# Designing a minibinder against MESH1

The target is guanosine-3',5'-bis(diphosphate) 3'-pyrophosphohydrolase MESH1.

Target sequence: MSFPDAVRLLDAVDFAARKHATQRRKDPEGTPYINHPIGVAQILAQEAGVTDVAVLQAAVLHDTVEDTDTTFSEIEERFGKEVRSIVEEVTDDKTLPKMERKRLQIAHAPESTAAARLVKLADKLHNLRDLNRSVPQGIYGDGSRQSLASSLSLLSSVAPNTAEES

Starting binder: QREREEEFREFFEEFEEVFSEFYEGNAAGRLFYAVLRALMKLAERNSDDPEIQEFVFEVYEEVVEEFPVWLARYRAEAERRRQ

Predicted starting complex, target first:
């Protein structure tokens, strides 16, 4: 990664940290939410060997539109069309028909489908590893339904959408 | 319970065999394998917790929905290389 790419990645991290500033994961300790998107980008860079800064930026930003007041236009203005395209692909848009989503994927970036898969896989991996660390250590010490519900909610970021329109 | 665990284990073993030759050149394959390992670890460490077992199976089903496309790509590449 070049120095300019490192600056661009840090810009995305700073933006995401500000957008998620008051959000917490649903674990019993209330871990700052920003730890998750940073962890996803780290998995991509360190374990998957991803060097494309746009993919790493998209990983850092992947929950900003879904979980904050961030818009895709804002992502595009700040980080460019490639980053916006990846973020859009990994953000569930329940208002768009399946055919329109497919058309956008074809029109904007053949490589972005591969990039979106990498981000989605790293997202699941980070959540599962977080859960493996928390549950076996007895972090949810009373074993209550609340503790299990909190653990399960860490991984409930995506569900199949059967409704095509709003 | 045991049927769900055995089904998941059988899938994992088959997947590992299919991907062993593709591992070096496929970042998505490495991550997919890591996801399956994390699921198996969670299931094994919590074998007595039926809610965790059900959760693991639900995530496994989500991942399998993406597997047929990926497995089909691998099979096509493997067939091409056999010539």
């Amino acid at each position: 990664m070049s120095f300019p790419d490192a600056v661009r990645l840090l810009d995305a991290v700073d933006f995401a940290a500000r957008k998620h500033a008051t959000q917490r994961r649903k674990d019993p300790e209330g871990t700052p939410y920003i730890n998750h998107p940073i962890g996803v980008a780290q998995i991509l860079a360190q374990e998957a060997g991803v060097t494309d800064v746009a993919v790493l930026q998209a990983a850092v930003l992947h929950d900003t539109v879904e979980d904050t007041d961030t818009t895709f236009s804002e992502i595009e203005e700040r980080f460019g069309k490639e980053v916006r395209s990846i973020v859009e692909e990994v953000t569930d848009d329940k208002t768009l028909p399946k055919m329109e989503r497919k058309r956008l994927q074809i029109a904007h970036a053949p490589e972005s489908t591969a990039a979106a898969r990498l981000v989605k896989l790293a997202d699941k991996l980070h959540n599962l590893r977080d859960l493996n660390r928390s549950v076996p250590q007895g972090i949810y010490g009373d074993g209550s339904r609340q503790s299990l519900a909190s653990s399960l909610s860490l991984l409930s970021s995506v569900a199949p959408n059967t409704a095509e329109e709003s | 319970q045991r049927e769900r665990e055995e089904e998941f284990r059988e899938f994992f073993e088959e997947f590992e065999e299919v991907f062993s030759e593709f591992y070096e050149g496929n970042a998505a394959g490495r991550l997919f394998y890591a996801v399956l390992r994390a699921l198996m670890k969670l299931a094994e460490r919590n074998s007595d917790d039926p809610e965790i077992q059900e959760f693991v199976f639900e995530v496994y089903e989500e991942v399998v929905e993406e597997f047929p496309v990926w497995l089909a790509r691998y099979r096509a590449e493997a067939e091409r290389r056999r010539q």

All structures and binding effects here are computed, not measured, and could be mistaken.

## Trial 1

With leucine in place of the binder's Ala27, valine in place of Ala28, isoleucine in place of Leu31 and tryptophan in place of Leu42, where does the variant stand against the reference, the best design so far?

Far behind, by prediction. In the starting design, Ala27 and Leu31 meet the target's Ala48, Leu31 also reaches its Leu118 and Leu121, and Leu42 rests against its Leu131 and Asn132. The variant cannot be placed reliably, perhaps because these snug sites tolerate little reshaping.

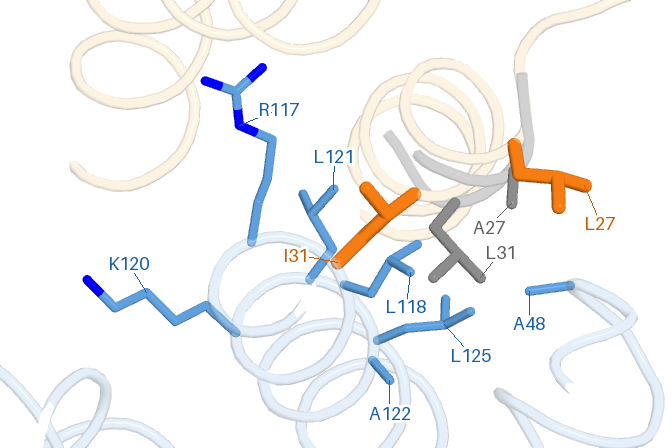
Isoleucine in place of Leu31 and leucine in place of Ala27, overlaid on the earlier pose near the target's Ala48, Leu118 and Leu121, with old side chains gray, new ones orange and target residues blue. Throughout, dashed lines are the polar contacts of just the one model drawn; the description keeps to bonds found in a majority of the models.

## Trial 2

Does lysine in place of Arg30 help or hurt?

Neither, in the prediction. Arginine's hydrogen bond to the target's Ala48 backbone is lost, while the binder moves and its Glu62 gains one to the target's Ser156 backbone. The original bond seems dispensable, and the reference stands.

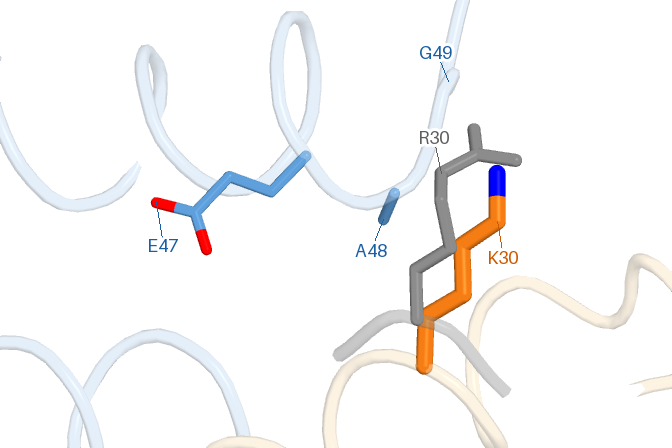
Lysine in place of Arg30, beside the target's Glu47, Ala48 and Gly49.

## Trial 3

Is a variant with tryptophan in place of Phe32, threonine in place of Val35, phenylalanine in place of Leu42 and lysine in place of Glu51 worth synthesizing for tighter binding?

No, it is predicted to bind far worse. The binder docks differently. Both new rings find extra leucines on the target, but polar Thr35 only grazes the target's Leu125, which valine covered, and Lys51 leaves its Leu148. Those losses may outweigh the gains.

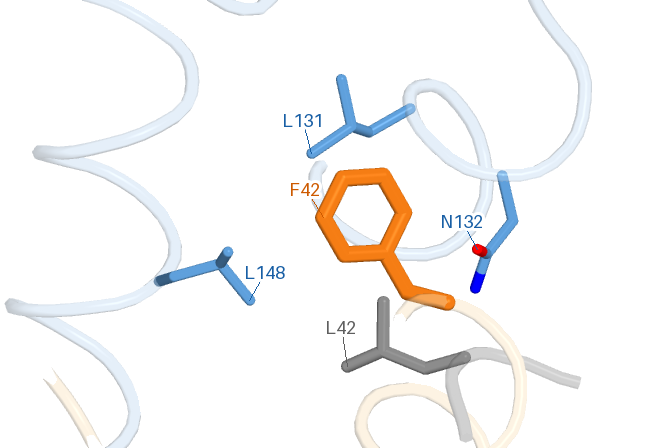
Phenylalanine in place of Leu42, with the target's Leu131, Asn132 and Leu148.

## Trial 4

Does glutamine in place of Arg73 make a stronger binder?

Yes, stronger by prediction. Arg73 sat near the target's Arg117, so neutral glutamine probably relieves repulsion between positive charges, although it makes no lasting contact here. The binder resettles, and its Glu65 forms a salt bridge with the target's Lys98. This variant becomes the reference.

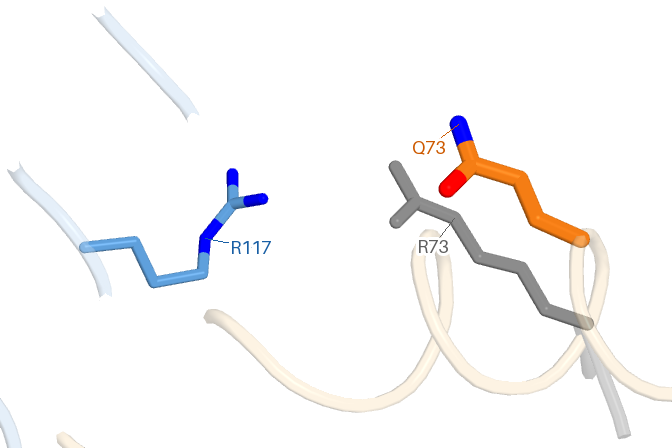
Glutamine in place of Arg73, with the target's Arg117.

## Trial 5

What is the impact of leucine in place of each of Ala27, Phe32 and Asn46, with aspartate in place of Val63?

Strongly negative for predicted binding. Leu46 reaches the target's Val135, and Asp63 forms a salt bridge with its Lys124, but the binder's Glu62 loses its own bridge to that lysine. The contacts do not clearly explain so large a drop.

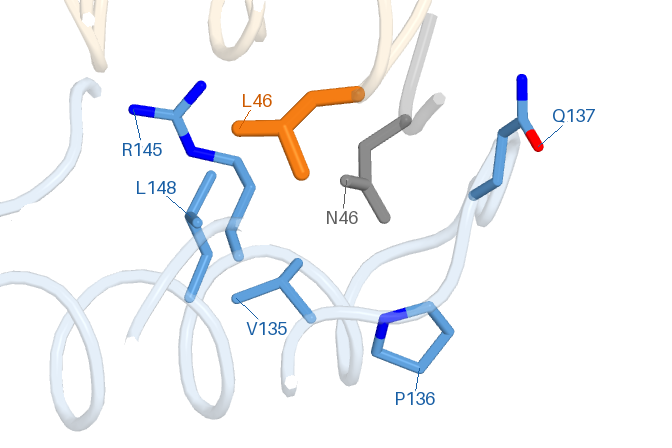
Leucine in place of Asn46, near the target's Val135, Pro136 and Leu148.

## Trial 6

Where does proline in place of Ser47 leave the binder relative to the reference?

Behind it in predicted binding. Neither residue holds a contact with the target, yet the binder moves. Proline restricts the backbone and may distort the loop between the binder's second and third helices.

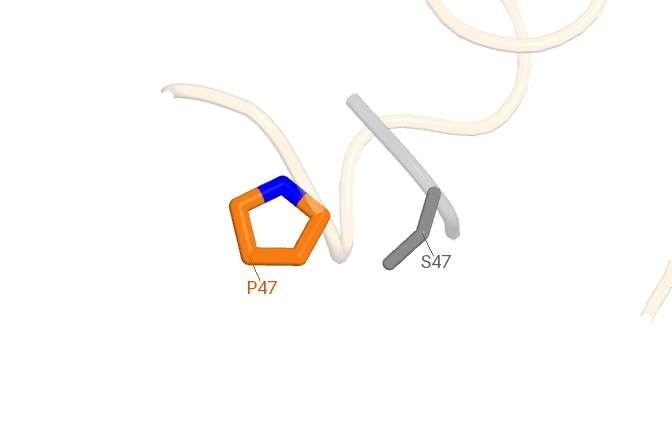
Proline in place of Ser47, with no target residue close enough to draw.

## Trial 7

Do glutamine in place of Arg4, leucine in place of Ala27, methionine in place of Phe55 and leucine in place of Glu62 help or hurt?

They are predicted to hurt badly. Phe55 lay against the target's Leu152 and Leu155, whereas methionine only brushes its Leu131. Leu62 still touches the target's Lys124 but cannot pair with its charge. Either loss could contribute.

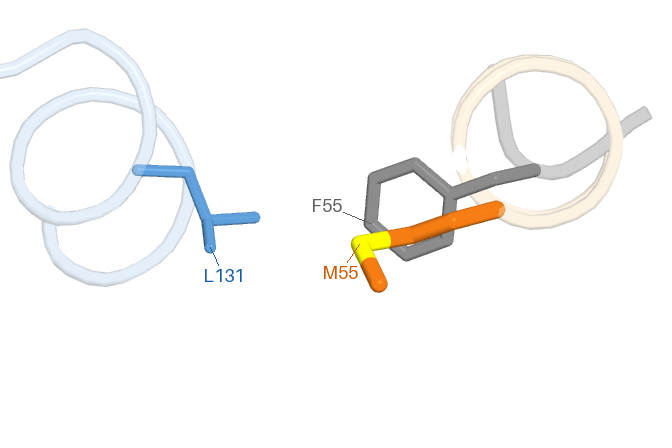
Methionine in place of Phe55 near the target's Leu131, with the old binder overlaid on the new pose.

## Trial 8

Would tyrosine in place of Glu7, aspartate in place of Leu31, leucine in place of Lys41 and isoleucine in place of Asp48 be worth making?

No, expected binding is far worse, and no dependable binding position emerges. Asp31 is a natural suspect, since burying a charge against the target's Ala48, Leu118 and Leu121 would be costly, but it is not tested alone.

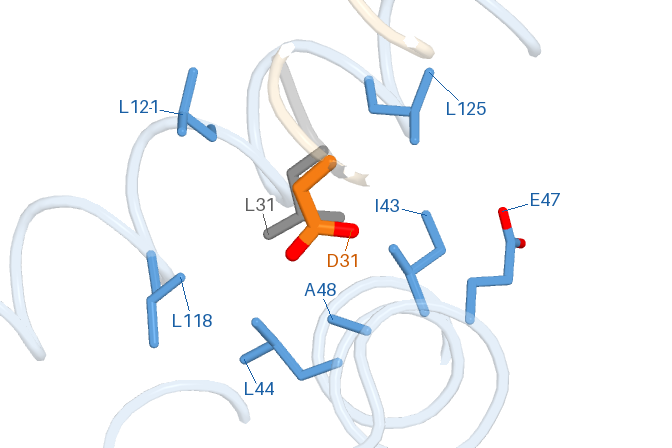
Aspartate in place of Leu31, overlaid on the earlier pose among the target's Ala48, Leu118 and Leu121.

## Trial 9

Is the binder stronger with methionine in place of Ala38, phenylalanine in place of Asn46, asparagine in place of Pro68 and histidine in place of Tyr74?

Yes, it is modelled as stronger. Met38 lies against the target's Leu128 and Asn132, though the backbone hydrogen bond Ala38 made to Asn132 is gone. Phe46 meets the target's Val135, while Asn68 and His74 stay off the interface. Added nonpolar contact may help, but no single mutation can be credited. All four enter the reference.

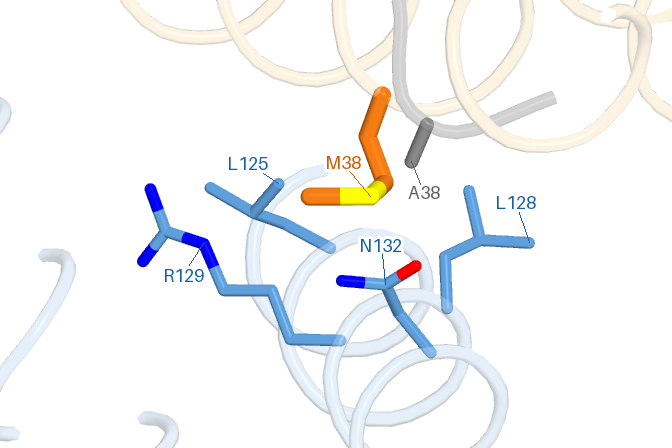
Methionine in place of Ala38, beside the target's Leu128, Arg129 and Asn132.

## Trial 10

How would you describe the effect of alanine in place of Leu31, isoleucine in place of Phe32, phenylalanine in place of Asp49 and tyrosine in place of Phe55?

Most likely negative for predicted binding. Ala31 keeps the target's Leu121 but no longer reaches its Ala48, Leu118 or Ala122, suggesting an underfilled pocket. Ile32 loses the target's Arg117, and Tyr55 trades its Leu155 for Leu128 and Leu131.

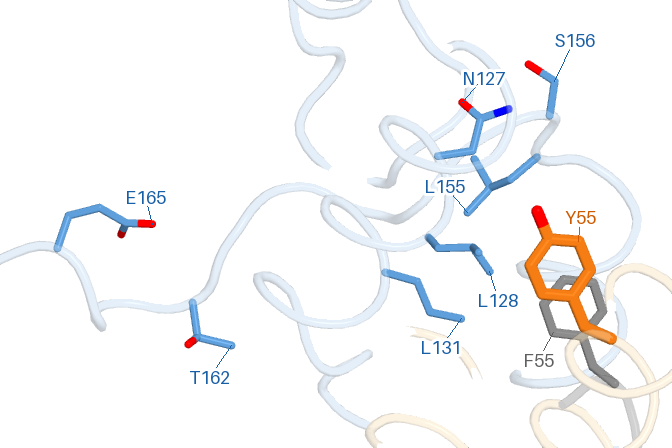
Tyrosine in place of Phe55, among the target's Leu128, Leu131 and Leu155.

## Trial 11

Where does a variant with methionine in place of Phe8, alanine in place of Glu17, serine in place of Ala43 and methionine in place of Ile52 stand?

Ahead of the reference, by prediction. Only Met52 contacts the target, keeping its Leu148 and adding its Leu131. A longer, flexible nonpolar chain plausibly suits these leucines, though the other mutations could act through the binder's fold. All four are carried forward.

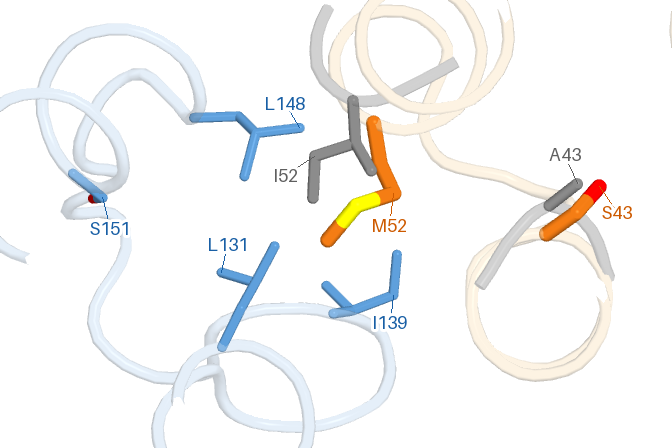
Methionine in place of Ile52 and serine in place of Ala43, with the target's Leu131 and Leu148.

## Trial 12

Does it help or hurt to put leucine in place of Ala27, histidine in place of Leu31, isoleucine in place of Val35 and serine in place of Leu39?

It hurts predicted binding greatly, leaving no trustworthy placement. The original residues line the binder's second helix, facing the target's Leu118, Leu121, Leu125 and Leu128. Polar histidine and serine probably suit that greasy strip poorly.

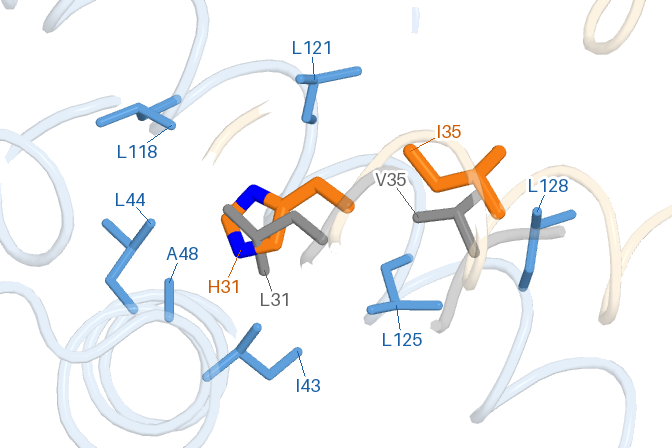
Histidine in place of Leu31 and isoleucine in place of Val35, near the target's Leu118, Leu121 and Leu125.

## Trial 13

Is it worth synthesizing a variant with tryptophan in place of Leu39, threonine in place of Leu42, histidine in place of Glu51 and leucine in place of Met52?

No, its computed binding is far weaker. Thr42 hydrogen-bonds to the target's Asn132, but bulky Trp39 only skims its Leu128, and Leu52 loses its Leu148. The new bond apparently cannot offset the poorer nonpolar fit.

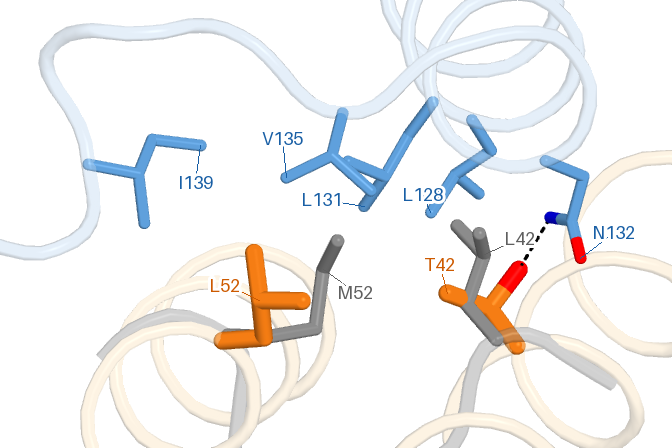
Threonine in place of Leu42 and leucine in place of Met52 near the target's Leu128, Leu131 and Asn132, with the old binder overlaid on the new pose.

## Trial 14

Do tyrosine in place of Ala27, valine in place of Leu42, glutamine in place of Phe55 and tyrosine in place of Glu62 give a stronger binder?

No, a much weaker one by prediction. Tyr27 hydrogen-bonds to the target's Gly49 backbone, but shorter Val42 loosens its hold on the target's Leu128 and Asn132. Polar Gln55 largely leaves the target's Leu131, Leu152 and Val158, and Tyr62 loses the salt bridge to its Lys124.

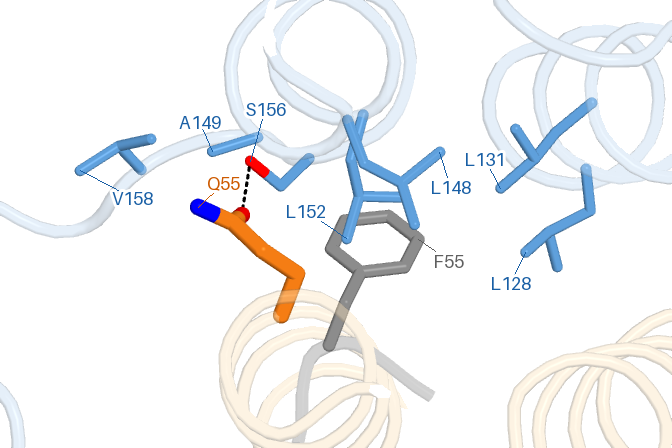
Glutamine in place of Phe55, near the target's Leu131, Leu152 and Val158.

## Trial 15

What is the impact of lysine in place of Arg30, phenylalanine in place of Leu31, proline in place of Leu42 and glutamate in place of Gln73?

Sharply negative, the prediction says. Phe31 touches more of the target, and Glu73 forms a salt bridge with its Arg117. However, Pro42 loses the target's Leu128 and Asn132, and the binder's Arg45 and Phe46 release its Val135. Proline may disrupt this end of the helix.

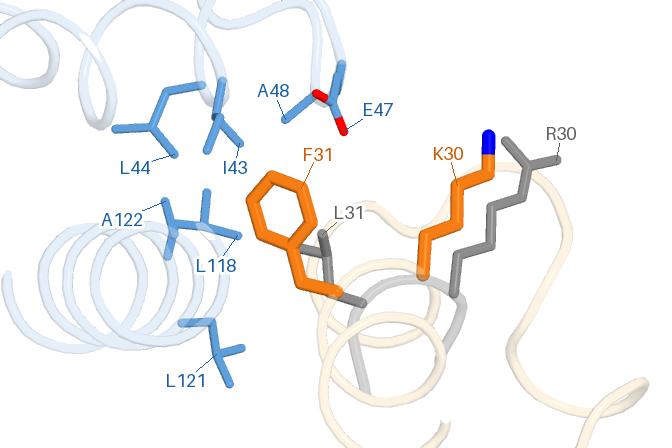
Phenylalanine in place of Leu31 and lysine in place of Arg30 near the target's Glu47, Ala48 and Leu121, with the old binder overlaid on the new pose.

## Trial 16

Where do methionine in place of Ala34, aspartate in place of Met38, tyrosine in place of Arg45 and glutamine in place of Asp49 leave the binder?

Behind the reference in predicted binding. Met34 adds contact with the target's Glu47, but Asp38 sets a charge against its Leu128 and no longer reaches its Arg129. Tyr45 keeps arginine's hydrogen bond to the target's Val135 backbone while losing those to its Asn132, which may also matter.

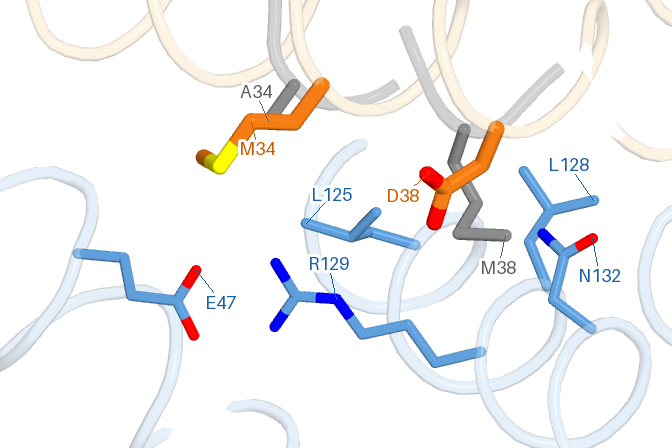
Aspartate in place of Met38 and methionine in place of Ala34, with the target's Glu47, Leu125, Leu128 and Arg129.

## Trial 17

Do tyrosine in place of Leu31, tyrosine in place of Arg45, leucine in place of Phe46 and isoleucine in place of Phe55 help or hurt?

They hurt heavily in the prediction. Tyr31 leaves leucine's pocket for the target's Ala114, perhaps because it is too large. Tyr45 lacks arginine's hydrogen bonds, Leu46 loses the target's Val135 and Gln137, and Ile55 loses its Leu131 and Val158.

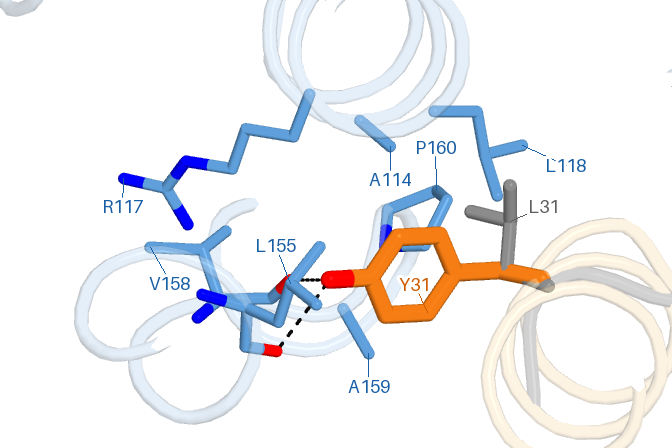
Tyrosine in place of Leu31 near the target's Ala114, Arg117 and Leu118, with the old binder overlaid on the new pose.

## Trial 18

Is valine in place of Leu39 worth making for tighter binding?

Probably not, as predicted binding looks unchanged. The shorter chain only grazes the target's Leu128, which leucine lay against, suggesting that this contact has some slack. The reference keeps Leu39.

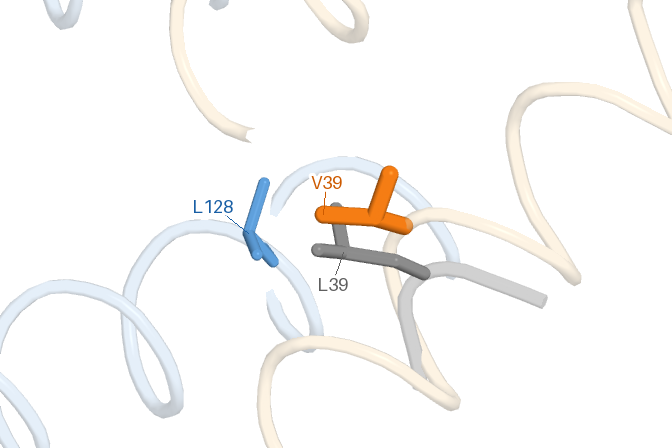
Valine in place of Leu39, beside the target's Leu128.

## What MESH1 wants from a binder

The best design comes from trial 11 and retains the mutations of trials 4 and 9. It is predicted to bind far better than the start, with a confidently modelled interface.

Final binder: QREREEEMREFFEEFEAVFSEFYEGNAAGRLFYAVLRMLMKLSERFSDDPEMQEFVFEVYEEVVEEFNVWLAQHRAEAERRRQ

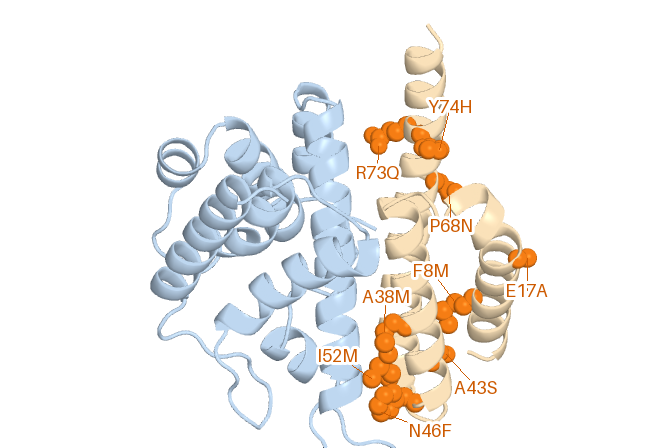
The final complex, with the target pale blue, the binder pale orange and side chains that differ from the start as orange spheres.

The predictions favor a well-fitted nonpolar face on the binder's second helix. Small Ala27 and medium-sized Leu31 meet the target's Ala48 and Leu118, Val35 covers its Leu125, and Met38 and Leu42 span its Leu128 and Asn132. Position 39 accepts leucine or valine. Farther along, the binder's Phe46 meets the target's Val135, and Met52 and Phe55 cover its Leu131, Leu148, Leu152 and Val158.

Around this core, the favored design uses complementary polar groups. The binder's Arg45 hydrogen-bonds to the target's Asn132 and Val135, while Glu62, Glu65 and Glu66 pair with the target's Lys124, Lys98 and Arg117 respectively. The clearest single lesson is to prefer glutamine over arginine at binder position 73, near that same Arg117.

The predictions argue against proline at binder position 47, polar or charged groups in the nonpolar core, enlarging Ala27, and replacing Leu31, Leu42 or Phe55. Apart from the proline, these warnings come from combined mutations, so each position's share of the effect remains uncertain.